# Changing an antibody's interface with Pcc1

The starting design was an antibody Fv, a pair of heavy and light variable domains, directed at the archaeal transcription factor Pcc1. Every structure and binding effect described here was predicted by computation, and none was measured in a laboratory.

Target sequence: MKSISEEKVSGSAMLRLNFASQRRANAAYHALLAEADFSHRGGSIVKLEGKSVVVEINADDPVSLRASLNSYLRLMHIIKSVDQDIG

Starting design: VH: QVQLQQSGPELVRPGVSVKISCKGSGYTFTNYALHWVKQSHAKSLEWIGVFFPGLDGANYNQKFKGRATMTVDKSSSTAYMELARLTSEDSAIYYCARFGRISGSGNALAYWGQGTSVTVSS VL: DIVLTQSPASLAVSLGQRATISCRASESLENFGVNNLNWFQQKPGQPPKLLISAASNLASGVPARFIGSGSGTDFSLNIHPVEEDDTAMYFCQQFHKLPFTFGGGTKLEIK

The two are predicted to dock like this:
Amino acid sequence: MKSISEEKVSGSAMLRLNFASQRRANAAYHALLAEADFSHRGGSIVKLEGKSVVVEINADDPVSLRASLNSYLRLMHIIKSVDQDIG
Amino acid sequence: QVQLQQSGPELVRPGVSVKISCKGSGYTFTNYALHWVKQSHAKSLEWIGVFFPGLDGANYNQKFKGRATMTVDKSSSTAYMELARLTSEDSAIYYCARFGRISGSGNALAYWGQGTSVTVSS
Amino acid sequence: DIVLTQSPASLAVSLGQRATISCRASESLENFGVNNLNWFQQKPGQPPKLLISAASNLASGVPARFIGSGSGTDFSLNIHPVEEDDTAMYFCQQFHKLPFTFGGGTKLEIK
């Protein structure tokens, strides 16, 4: 019986970051992989999809989900803040 | 294992430029952004900006935009920060720094160079 | 720019006692329930060393006697028990908005 003593809420989120070119998406993909913990063990998965980078977050509880979301959104903000044409 | 090794002290006159280097080792240089921080007194830390080698792009604190220039040499895993038109107010220690991994440091500057002292004297 | 105000500017604490350093932000540092504030320790001649990330997460290799707390605009770093090796400058740093900014620093001495 699990009605009172212990209840776990799992959650997931998906973040997509779009770029003007696949080259820039690929650079961001490697950066997100390198600066973030890439794990299939209930953590996160970073994927390159054409001109987009997709981060799938799976967490065992709402606190962990929000923490992961915040961390990835801040990394993405930094990446977009420096994203410019190589010229 | 991650190391950021900076260039040595600089003594310069007002009005000239200085270019500081930061060599990264123990990680894939192009995959991590490098931040630059100024410390002009024991209590005065200022963020200069960030350069992301893999994106070949920068974001500058507006306070330093137009005077600070951040670049990299990917082949030598070395970042540079050049500061122009120096005054005595630019006398400081300049650091390069890198984020740690999310699982470890939570998007925080966990790795720092040893600092480069710049002294601007007339 | 987000202003971080630290207090006190300096303090002296007896060995084994508690040191409390506060950091107040000019606007909330909270995003998705996470407080985007870091704490650094800096000893003379050394670069800053990360102690605490996201207000309360202890960095690798940092002793558990360093405890970060707070939310929104009000944060504190507690050190208990204080040891001789804790003599240093302490800085808070926000990573909520660019440009990132630092507090003015707090000097801790062991009396």
């Amino acid at each position: 019986m699990k009605s009172i003593s212990e209840e776990k809420v799992s959650g997931s989120a998906m973040l997509r970051l779009n770029f003007a070119s696949q080259r820039r998406a690929n650079a961001a993909y490697h950066a997100l992989l390198a600066e973030a913990d890439f794990s299939h063990r209930g953590g996160s998965i970073v994927k390159l999809e054409g001109k987009s980078v997709v981060v799938e977050i799976n967490a065992d509880d709402p606190v962990s989900l929000r923490a992961s979301l915040n961390s990835y959104l801040r990394l993405m903000h930094i990446i977009k803040s420096v994203d410019q044409d190589i010229g | 294992q991650v190391q950021l090794q900076q260039s040595g002290p600089e003594l310069v006159r007002p009005g000239v430029s200085v270019k500081i280097s930061c060599k990264g080792s123990g990680y894939t240089f192009t995959n991590y952004a490098l931040h630059w921080v100024k410390q002009s007194h024991a209590k005065s830390l200022e963020w200069i900006g960030v350069f992301f080698p893999g994106l070949d792009g920068a974001n500058y604190n507006q306070k330093f935009k137009g005077r600070a220039t951040m670049t990299v040499d990917k082949s030598s895993s070395t970042a540079y920060m050049e500061l122009a038109r120096l005054t005595s107010e630019d006398s400081a220690i300049y650091y390069c720094a890198r984020f740690g991994r999310i699982s470890g440091s939570g998007n925080a500057l966990a790795y720092w160079g040893q600092g480069t002292s710049v002294t601007v004297s007339s | 720019d987000i202003v971080l105000t630290q207090s006190p500017a300096s303090l002296a604490v007896s060995l084994g006692q508690r040191a409390t350093i506060s950091c107040r932000a000019s606007e909330s540092l909270e995003n998705f329930g996470v407080n985007n504030l870091n704490w650094f320790q800096q000893k003379p001649g050394q670069p800053p060393k990360l102690l605490i990330s996201a207000a309360s997460n202890l960095a690798s290799g940092v002793p558990a006697r360093f405890i970060g707390s707070g939310s929104g605009t009000d944060f504190s770093l507690n050190i208990h028990p204080v040891e001789e090796d804790d003599t240093a400058m302490y800085f808070c740093q926000q990573f909520h908005k660019l440009p990132f900014t630092f507090g003015g620093g707090t000097k801790l001495e062991i009396k």

Numbering runs sequentially along each chain. Antibody residues are marked heavy or light, and unmarked residues belong to the target.

The Fv lay across two helical stretches of Pcc1. In CDR-H1, heavy Asn31 and Tyr32 met the first, around Ala34. In CDR-H2, heavy Phe52 and Leu55 bridged to Ile79 and Val82 on the second. CDR-H3 reached Glu35, Asp37, Ser71 and Ile78, while the light chain followed the second stretch from Arg66 to Ile78.

Each mutant was built from and compared with the reference, the best design up to that point.

## Light phenylalanine 95 to tyrosine

Light Phe95, in CDR-L3, rested against Arg74. With tyrosine there, the predicted hold on the target was tighter, and this mutant became the reference. The ring still lay against Arg74, and its hydroxyl may have suited that polar neighbourhood, although no new hydrogen bond appeared to explain the gain.

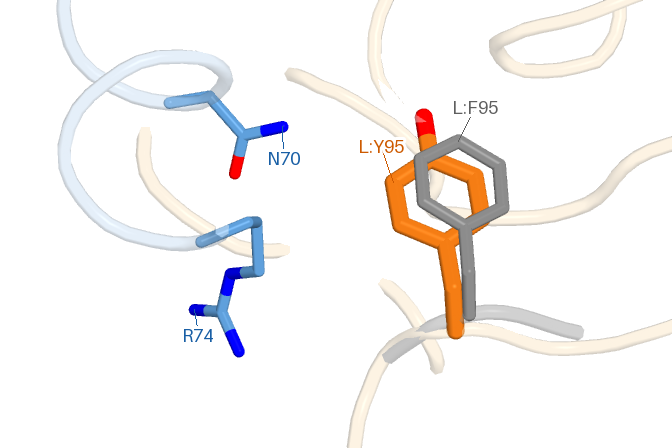
Light phenylalanine 95 to tyrosine near Asn70 and Arg74, with the old side chain gray, the new one orange and target residues blue. Throughout, dashed lines are the polar contacts of just the one model drawn; some don't hold up in repeat predictions, and the text doesn't count them.

## Heavy asparagine 59 to glutamine and isoleucine 102 to leucine

Heavy Asn59 touched Ser81. Heavy Ile102 sat against Glu35, Ser71 and Tyr72, with a backbone hydrogen bond to Glu35. The mutant was predicted to lose affinity and was set aside. Both new residues kept the same neighbours, but the hydrogen bond disappeared. That may have been the cost, though neither change was tested alone.

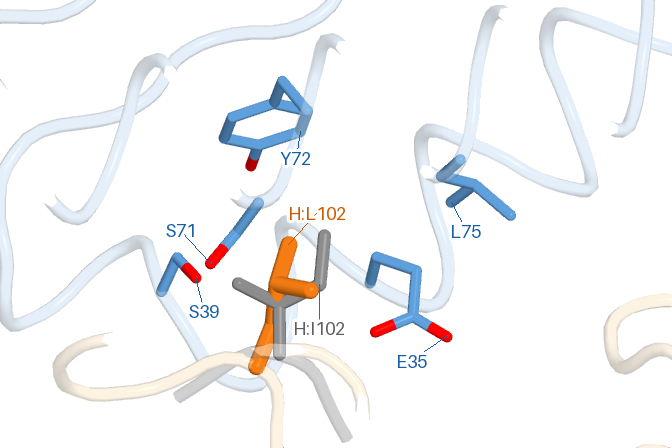
Heavy isoleucine 102 to leucine, with Glu35, Ser71 and Tyr72.

## Heavy glycine 100 to glutamate and light tyrosine 95 to leucine

Heavy Gly100 only grazed Glu35, and light Tyr95 leaned on Arg74. Together the changes were favorable for predicted binding, and both entered the reference. Neither new side chain made much contact. Instead, heavy Arg101 took over the backbone hydrogen bond to Glu35 from heavy Ile102, heavy Phe99 reached Leu75, and heavy Tyr32 met Glu35. The benefit probably came through resettling of CDR-H3, but could not be assigned to either change.

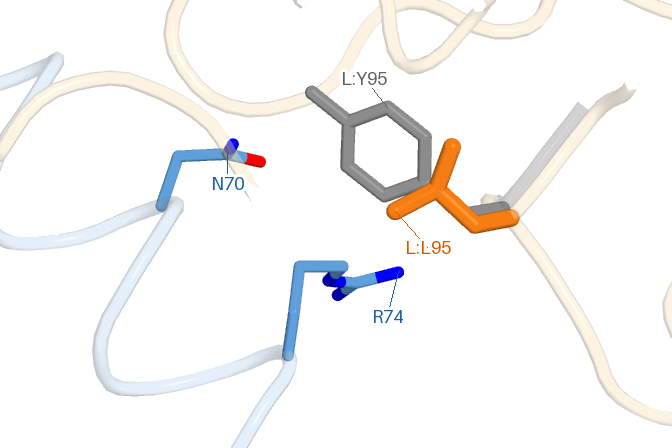
Light tyrosine 95 to leucine, with Asn70 and Arg74.

## Heavy asparagine 31 to histidine and leucine 55 to serine

Heavy Asn31 contacted His30, Ala31 and Ala34, while heavy Leu55 nestled among Arg24, Ala27, Ile79 and Val82. This mutant was dropped, as it was predicted to bind far worse. Both replacements made only glancing contact, the Fv moved, and heavy Phe52 lost Ile79. A small polar serine seemed a poor filler for the largely nonpolar patch, though the histidine may have contributed.

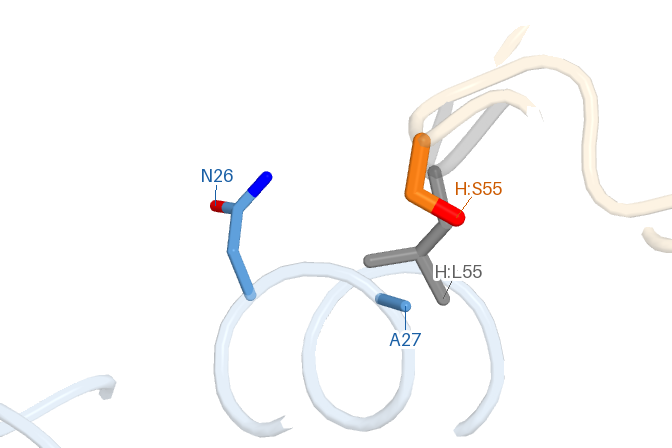
Heavy leucine 55 to serine near Asn26 and Ala27, with the old binder laid onto the new pose.

## Light phenylalanine 32 to aspartate

Light Phe32, in CDR-L1, lay against Arg66 and Leu73, and its backbone hydrogen-bonded to Arg66. Aspartate left the predicted hold far looser and was not kept. The mutant could not be placed reliably on the target, so its contacts were uncertain. Although aspartate can pair with arginine, this site probably needed the ring's broad nonpolar surface.

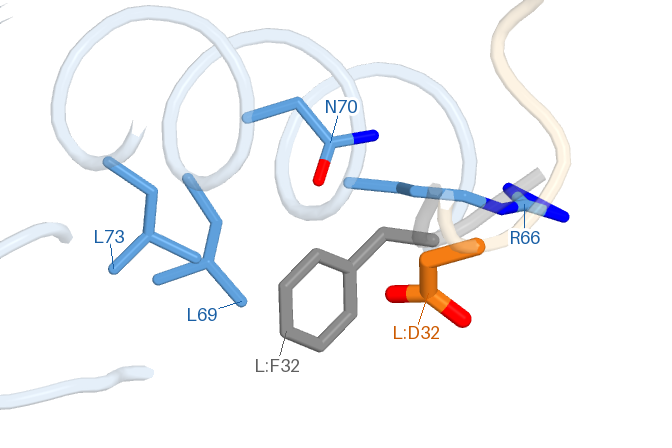
Light phenylalanine 32 to aspartate, with Arg66, Leu69, Asn70 and Leu73.

## Heavy arginine 101 to proline and serine 103 to proline

Heavy Arg101 hydrogen-bonded to Glu35 and Ser71, lay against Tyr72 and formed a salt bridge with Asp37, which heavy Ser103 brushed. The mutant was predicted to lose a great deal of affinity and was discarded. Heavy Pro101 kept only a contact with Glu35, and heavy Pro103 grazed Phe38. Proline has no charge or backbone NH and restricts a loop's shape, so the pair probably dismantled this polar network.

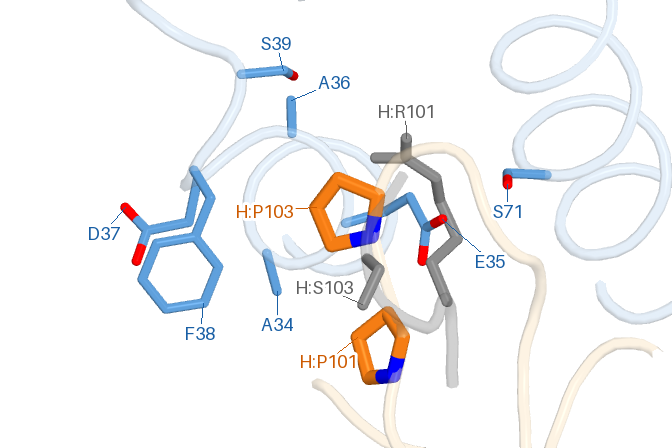
Heavy arginine 101 and serine 103, each to proline, with Glu35, Asp37, Phe38 and Ser71.

## Heavy glutamate 100 to serine

Heavy Glu100 made only slight contact with Glu35. Serine was about neutral for predicted binding, and the reference stayed. It was just as marginal a contact, and elsewhere the heavy Arg101 salt bridge was lost while heavy Asn59 gained a hydrogen bond to Asp85. The glutamate's charge therefore seemed dispensable.

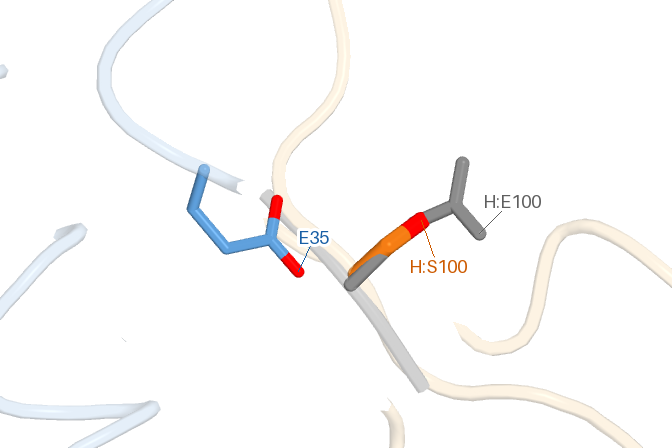
Heavy glutamate 100 to serine, beside Glu35.

## Heavy glycine 54 to methionine

Heavy Gly54, in CDR-H2, skimmed Ala27. The methionine mutant was predicted to bind worse and was dropped. Its side chain reached Ala27 and His30, but heavy Asn31 lost His30 and Ala31, and heavy Leu55 lost Arg24. The added bulk apparently displaced its neighbours.

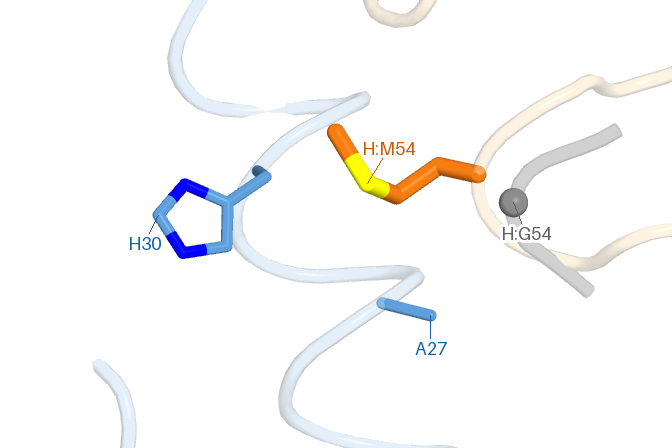
Heavy glycine 54 to methionine, with Ala27 and His30.

## Heavy glycine 57 to serine and glycine 106 to alanine

Heavy Gly57 lay just within reach of Val82 and Ile86, and heavy Gly106 of Ser71. The predicted hold became far looser, so neither change was kept. Heavy Ser57 hydrogen-bonded to the Val82 backbone and heavy Ala106 remained peripheral, but heavy Arg101 lost its hydrogen bonds to Glu35. Glycine permits backbone angles that other residues resist, and one or both loops may have needed that freedom.

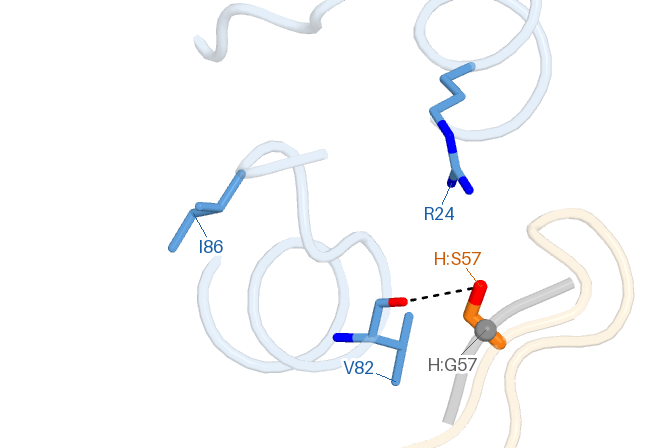
Heavy glycine 57 to serine, with Arg24, Val82 and Ile86.

## Heavy leucine 55 to asparagine

Heavy Leu55 still bridged Arg24 and Ala27 to Ile79 and Val82. The asparagine mutant was predicted to lose much affinity and was rejected. The new residue found no lasting contact, the Fv changed position, and heavy Phe52 again lost Ile79. Since asparagine is close to leucine in size, this single change pointed to a need for nonpolar character.

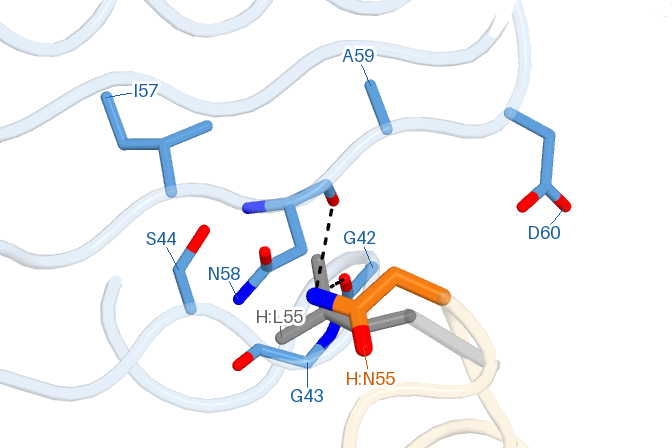
Heavy leucine 55 to asparagine near Gly42, Ser44 and Asn58, with the old binder laid onto the new pose.

## Heavy alanine 33 to leucine

Heavy Ala33, in CDR-H1, scarcely reached Ile78. Leucine was favorable for predicted binding and joined the reference. It pressed against Leu75 and Ile78, while heavy Val50 gained Ile78 and heavy Phe52 gained Ala27 and Ala28. A few contacts were lost, including that of heavy Leu55 with Ile79, but filling a nonpolar gap probably outweighed them.

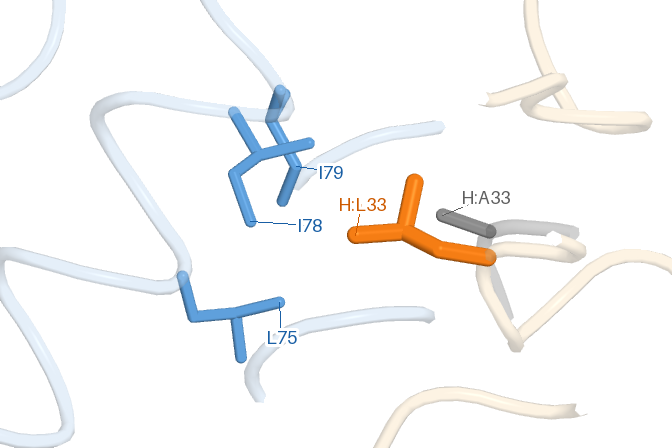
Heavy alanine 33 to leucine, with Leu75, Ile78 and Ile79.

## Heavy asparagine 31 to leucine and light asparagine 31 to aspartate

Heavy Asn31 touched His30 and Ala34, and light Asn31 grazed Asn70 and Arg74. The pair brought no clear predicted gain or loss, and the reference stood. Heavy Leu31 kept the same partners. Light Asp31 formed a salt bridge with Arg74, but heavy Asn107 lost its contact there, so one interaction may simply have replaced another.

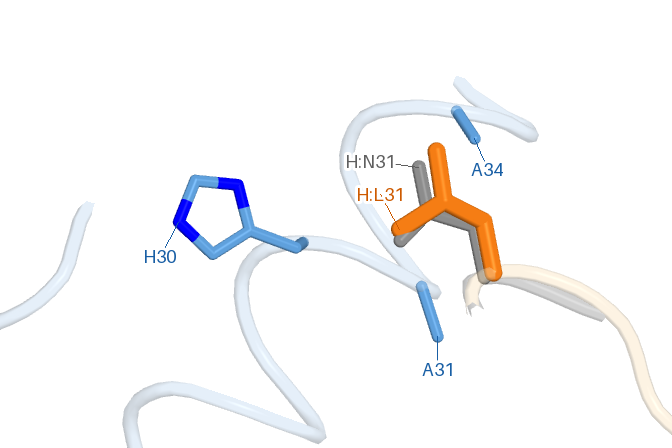
Heavy asparagine 31 to leucine, with His30, Ala31 and Ala34.

## Heavy serine 103 to glycine

Heavy Ser103 now hydrogen-bonded to Asp37. With glycine, the predicted hold was neither tighter nor looser, and serine stayed. Glycine had no consistent contact with the target, suggesting that the bond was worth little, as is common where water can substitute.

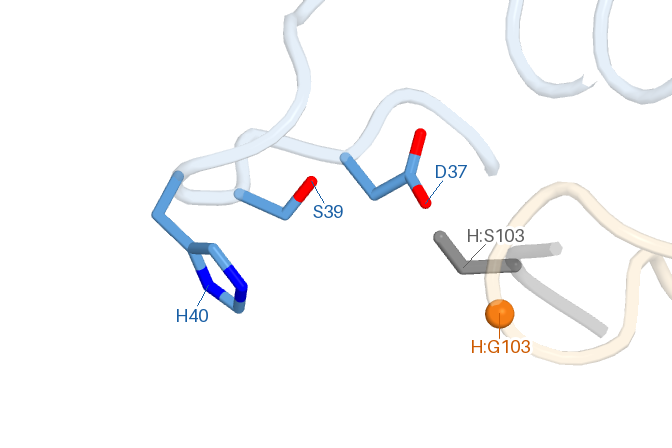
Heavy serine 103 to glycine, with Asp37, Ser39 and His40.

## Heavy arginine 101 to leucine and serine 103 to tyrosine

Heavy Arg101 engaged Glu35, Asp37, Ser71 and Tyr72, and heavy Ser103 bonded to Asp37. The mutant was predicted to lose affinity and was set aside. Heavy Leu101 preserved the packing and its own backbone bond to Glu35, but not the salt bridge or the other hydrogen bonds. Heavy Tyr103 found no stable partner. Since the serine had seemed expendable, the missing arginine was the likelier cause, though tyrosine's bulk may have mattered.

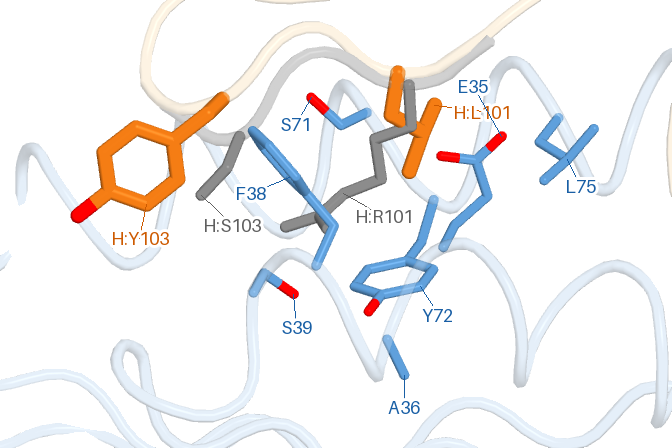
Heavy arginine 101 to leucine and serine 103 to tyrosine, with Glu35, Ser71 and Tyr72.

## Heavy arginine 101 to leucine and glycine 104 to arginine

Heavy Arg101 held its network around Glu35, while heavy Gly104 brushed Ala67. The combination was unfavorable for predicted binding and was not kept. Heavy Leu101 added Leu75 but again lacked the arginine's side-chain bonds, and heavy Arg104 only skimmed the surface around His40 and Ser68. A nearby positive charge apparently could not replace a well-placed one.

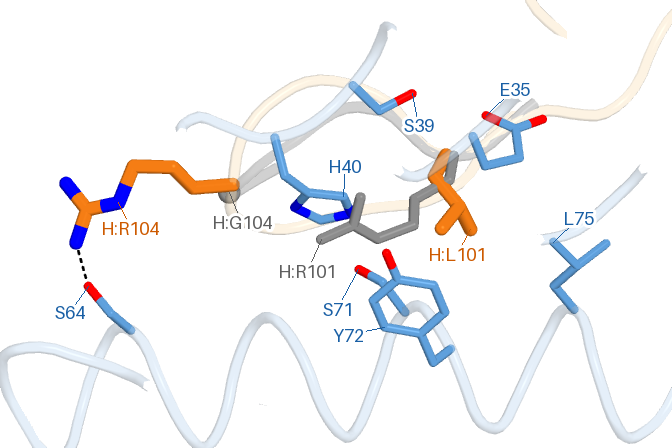
Heavy arginine 101 to leucine and glycine 104 to arginine, with Glu35, His40, Ser71 and Leu75.

## Light leucine 98 to lysine

Light Leu98, in CDR-L3, lightly touched Ser81. Lysine offered no clear predicted gain or loss, leaving the reference unchanged. It hydrogen-bonded to Ser81, but heavy Asn31 lost Ala34 and heavy Asn107 lost Arg74. This position seemed to be a tolerant edge.

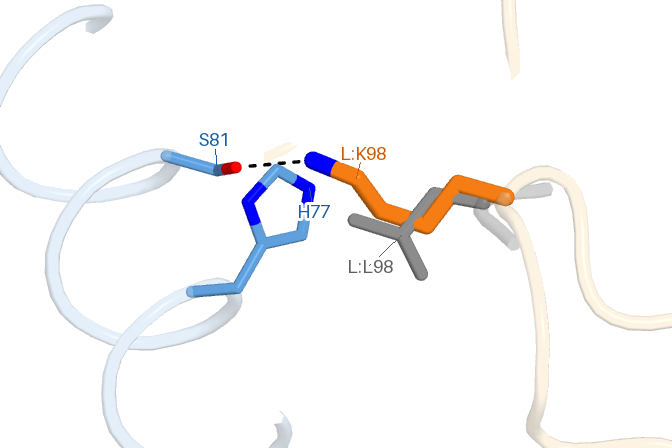
Light leucine 98 to lysine, with His77 and Ser81.

## Heavy leucine 33 to valine and light phenylalanine 100 to tryptophan

Heavy Leu33 covered Leu75 and Ile78, and light Phe100 also met Ile78. The predicted hold was about the same, and the reference stayed. Both replacements kept those partners, although heavy Arg101 lost some hydrogen bonding. The patch appeared to accept different nonpolar shapes, at least in this combination.

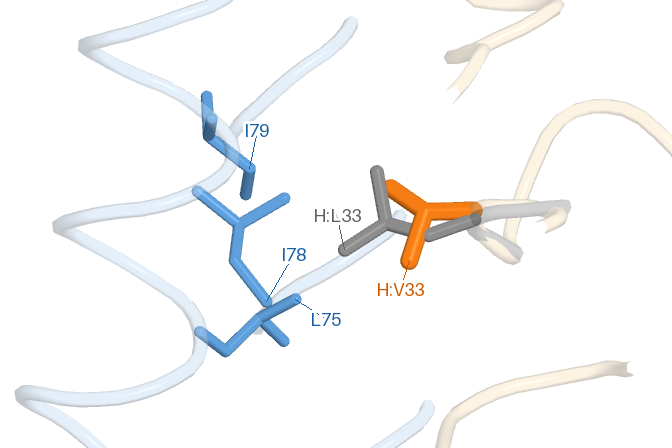
Heavy leucine 33 to valine, with Leu75, Ile78 and Ile79.

## Heavy glycine 104 to asparagine

Heavy Gly104 had only a faint contact with Ala67. The asparagine mutant was predicted to keep roughly the reference's affinity and was not adopted. It lay against Ala67 and hydrogen-bonded to Ser68, perhaps gaining only what it cost in displaced water and loop freedom.

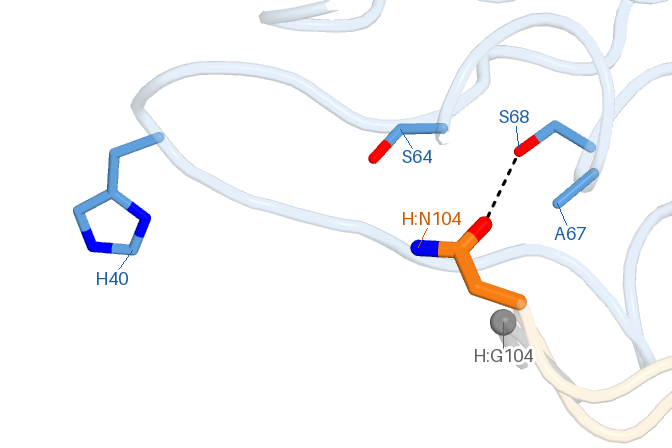
Heavy glycine 104 to asparagine, with Ala67 and Ser68.

## The final design

The best design carried heavy alanine 33 to leucine, heavy glycine 100 to glutamate, and light phenylalanine 95 to leucine, reached by way of tyrosine. It was predicted to bind far better than the start, with a confidently modelled interface.

Final design: VH: QVQLQQSGPELVRPGVSVKISCKGSGYTFTNYLLHWVKQSHAKSLEWIGVFFPGLDGANYNQKFKGRATMTVDKSSSTAYMELARLTSEDSAIYYCARFERISGSGNALAYWGQGTSVTVSS VL: DIVLTQSPASLAVSLGQRATISCRASESLENFGVNNLNWFQQKPGQPPKLLISAASNLASGVPARFIGSGSGTDFSLNIHPVEEDDTAMYFCQQLHKLPFTFGGGTKLEIK

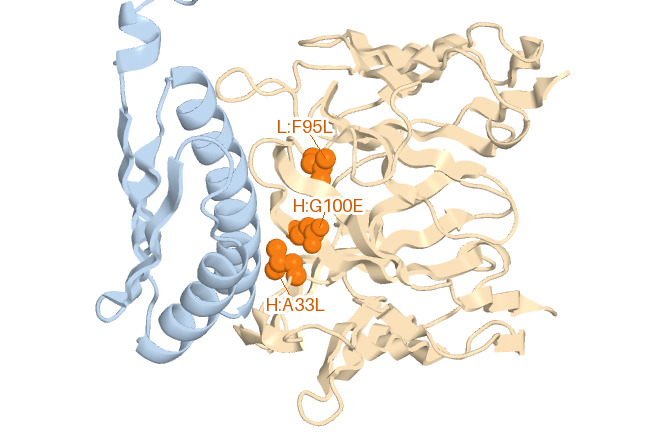
The whole final complex, with the target pale blue, the binder pale orange and side chains that differ from the start as orange spheres.

## What Pcc1 wants from a binder

The predictions favored nonpolar coverage of the helical face. Leu75 and Ile78 suited an aliphatic residue larger than alanine at heavy 33, supported by heavy Val50, heavy Phe99 and light Phe100. The patch around Ala27, Ile79 and Val82 suited heavy Phe52 and Leu55, and the surface at Arg66, Leu69 and Leu73 suited the ring of light Phe32.

The main polar preference was for arginine at heavy 101, long enough to span Glu35, Asp37 and Ser71. Every mutant lacking it was predicted to bind worse, although each carried a second change. Light 95 did not appear to need an aromatic ring, and extra polar contacts from light 31, light 98 or heavy 104 brought no clear benefit.

The predictions argued against polar residues at heavy 55, aspartate at light 32 and bulk at heavy 54, and against paired prolines at heavy 101 and 103 or replacing the glycines at heavy 57 and 106 together. Overall, they favored filling a nonpolar gap while preserving the surrounding contacts over adding bonds at the rim.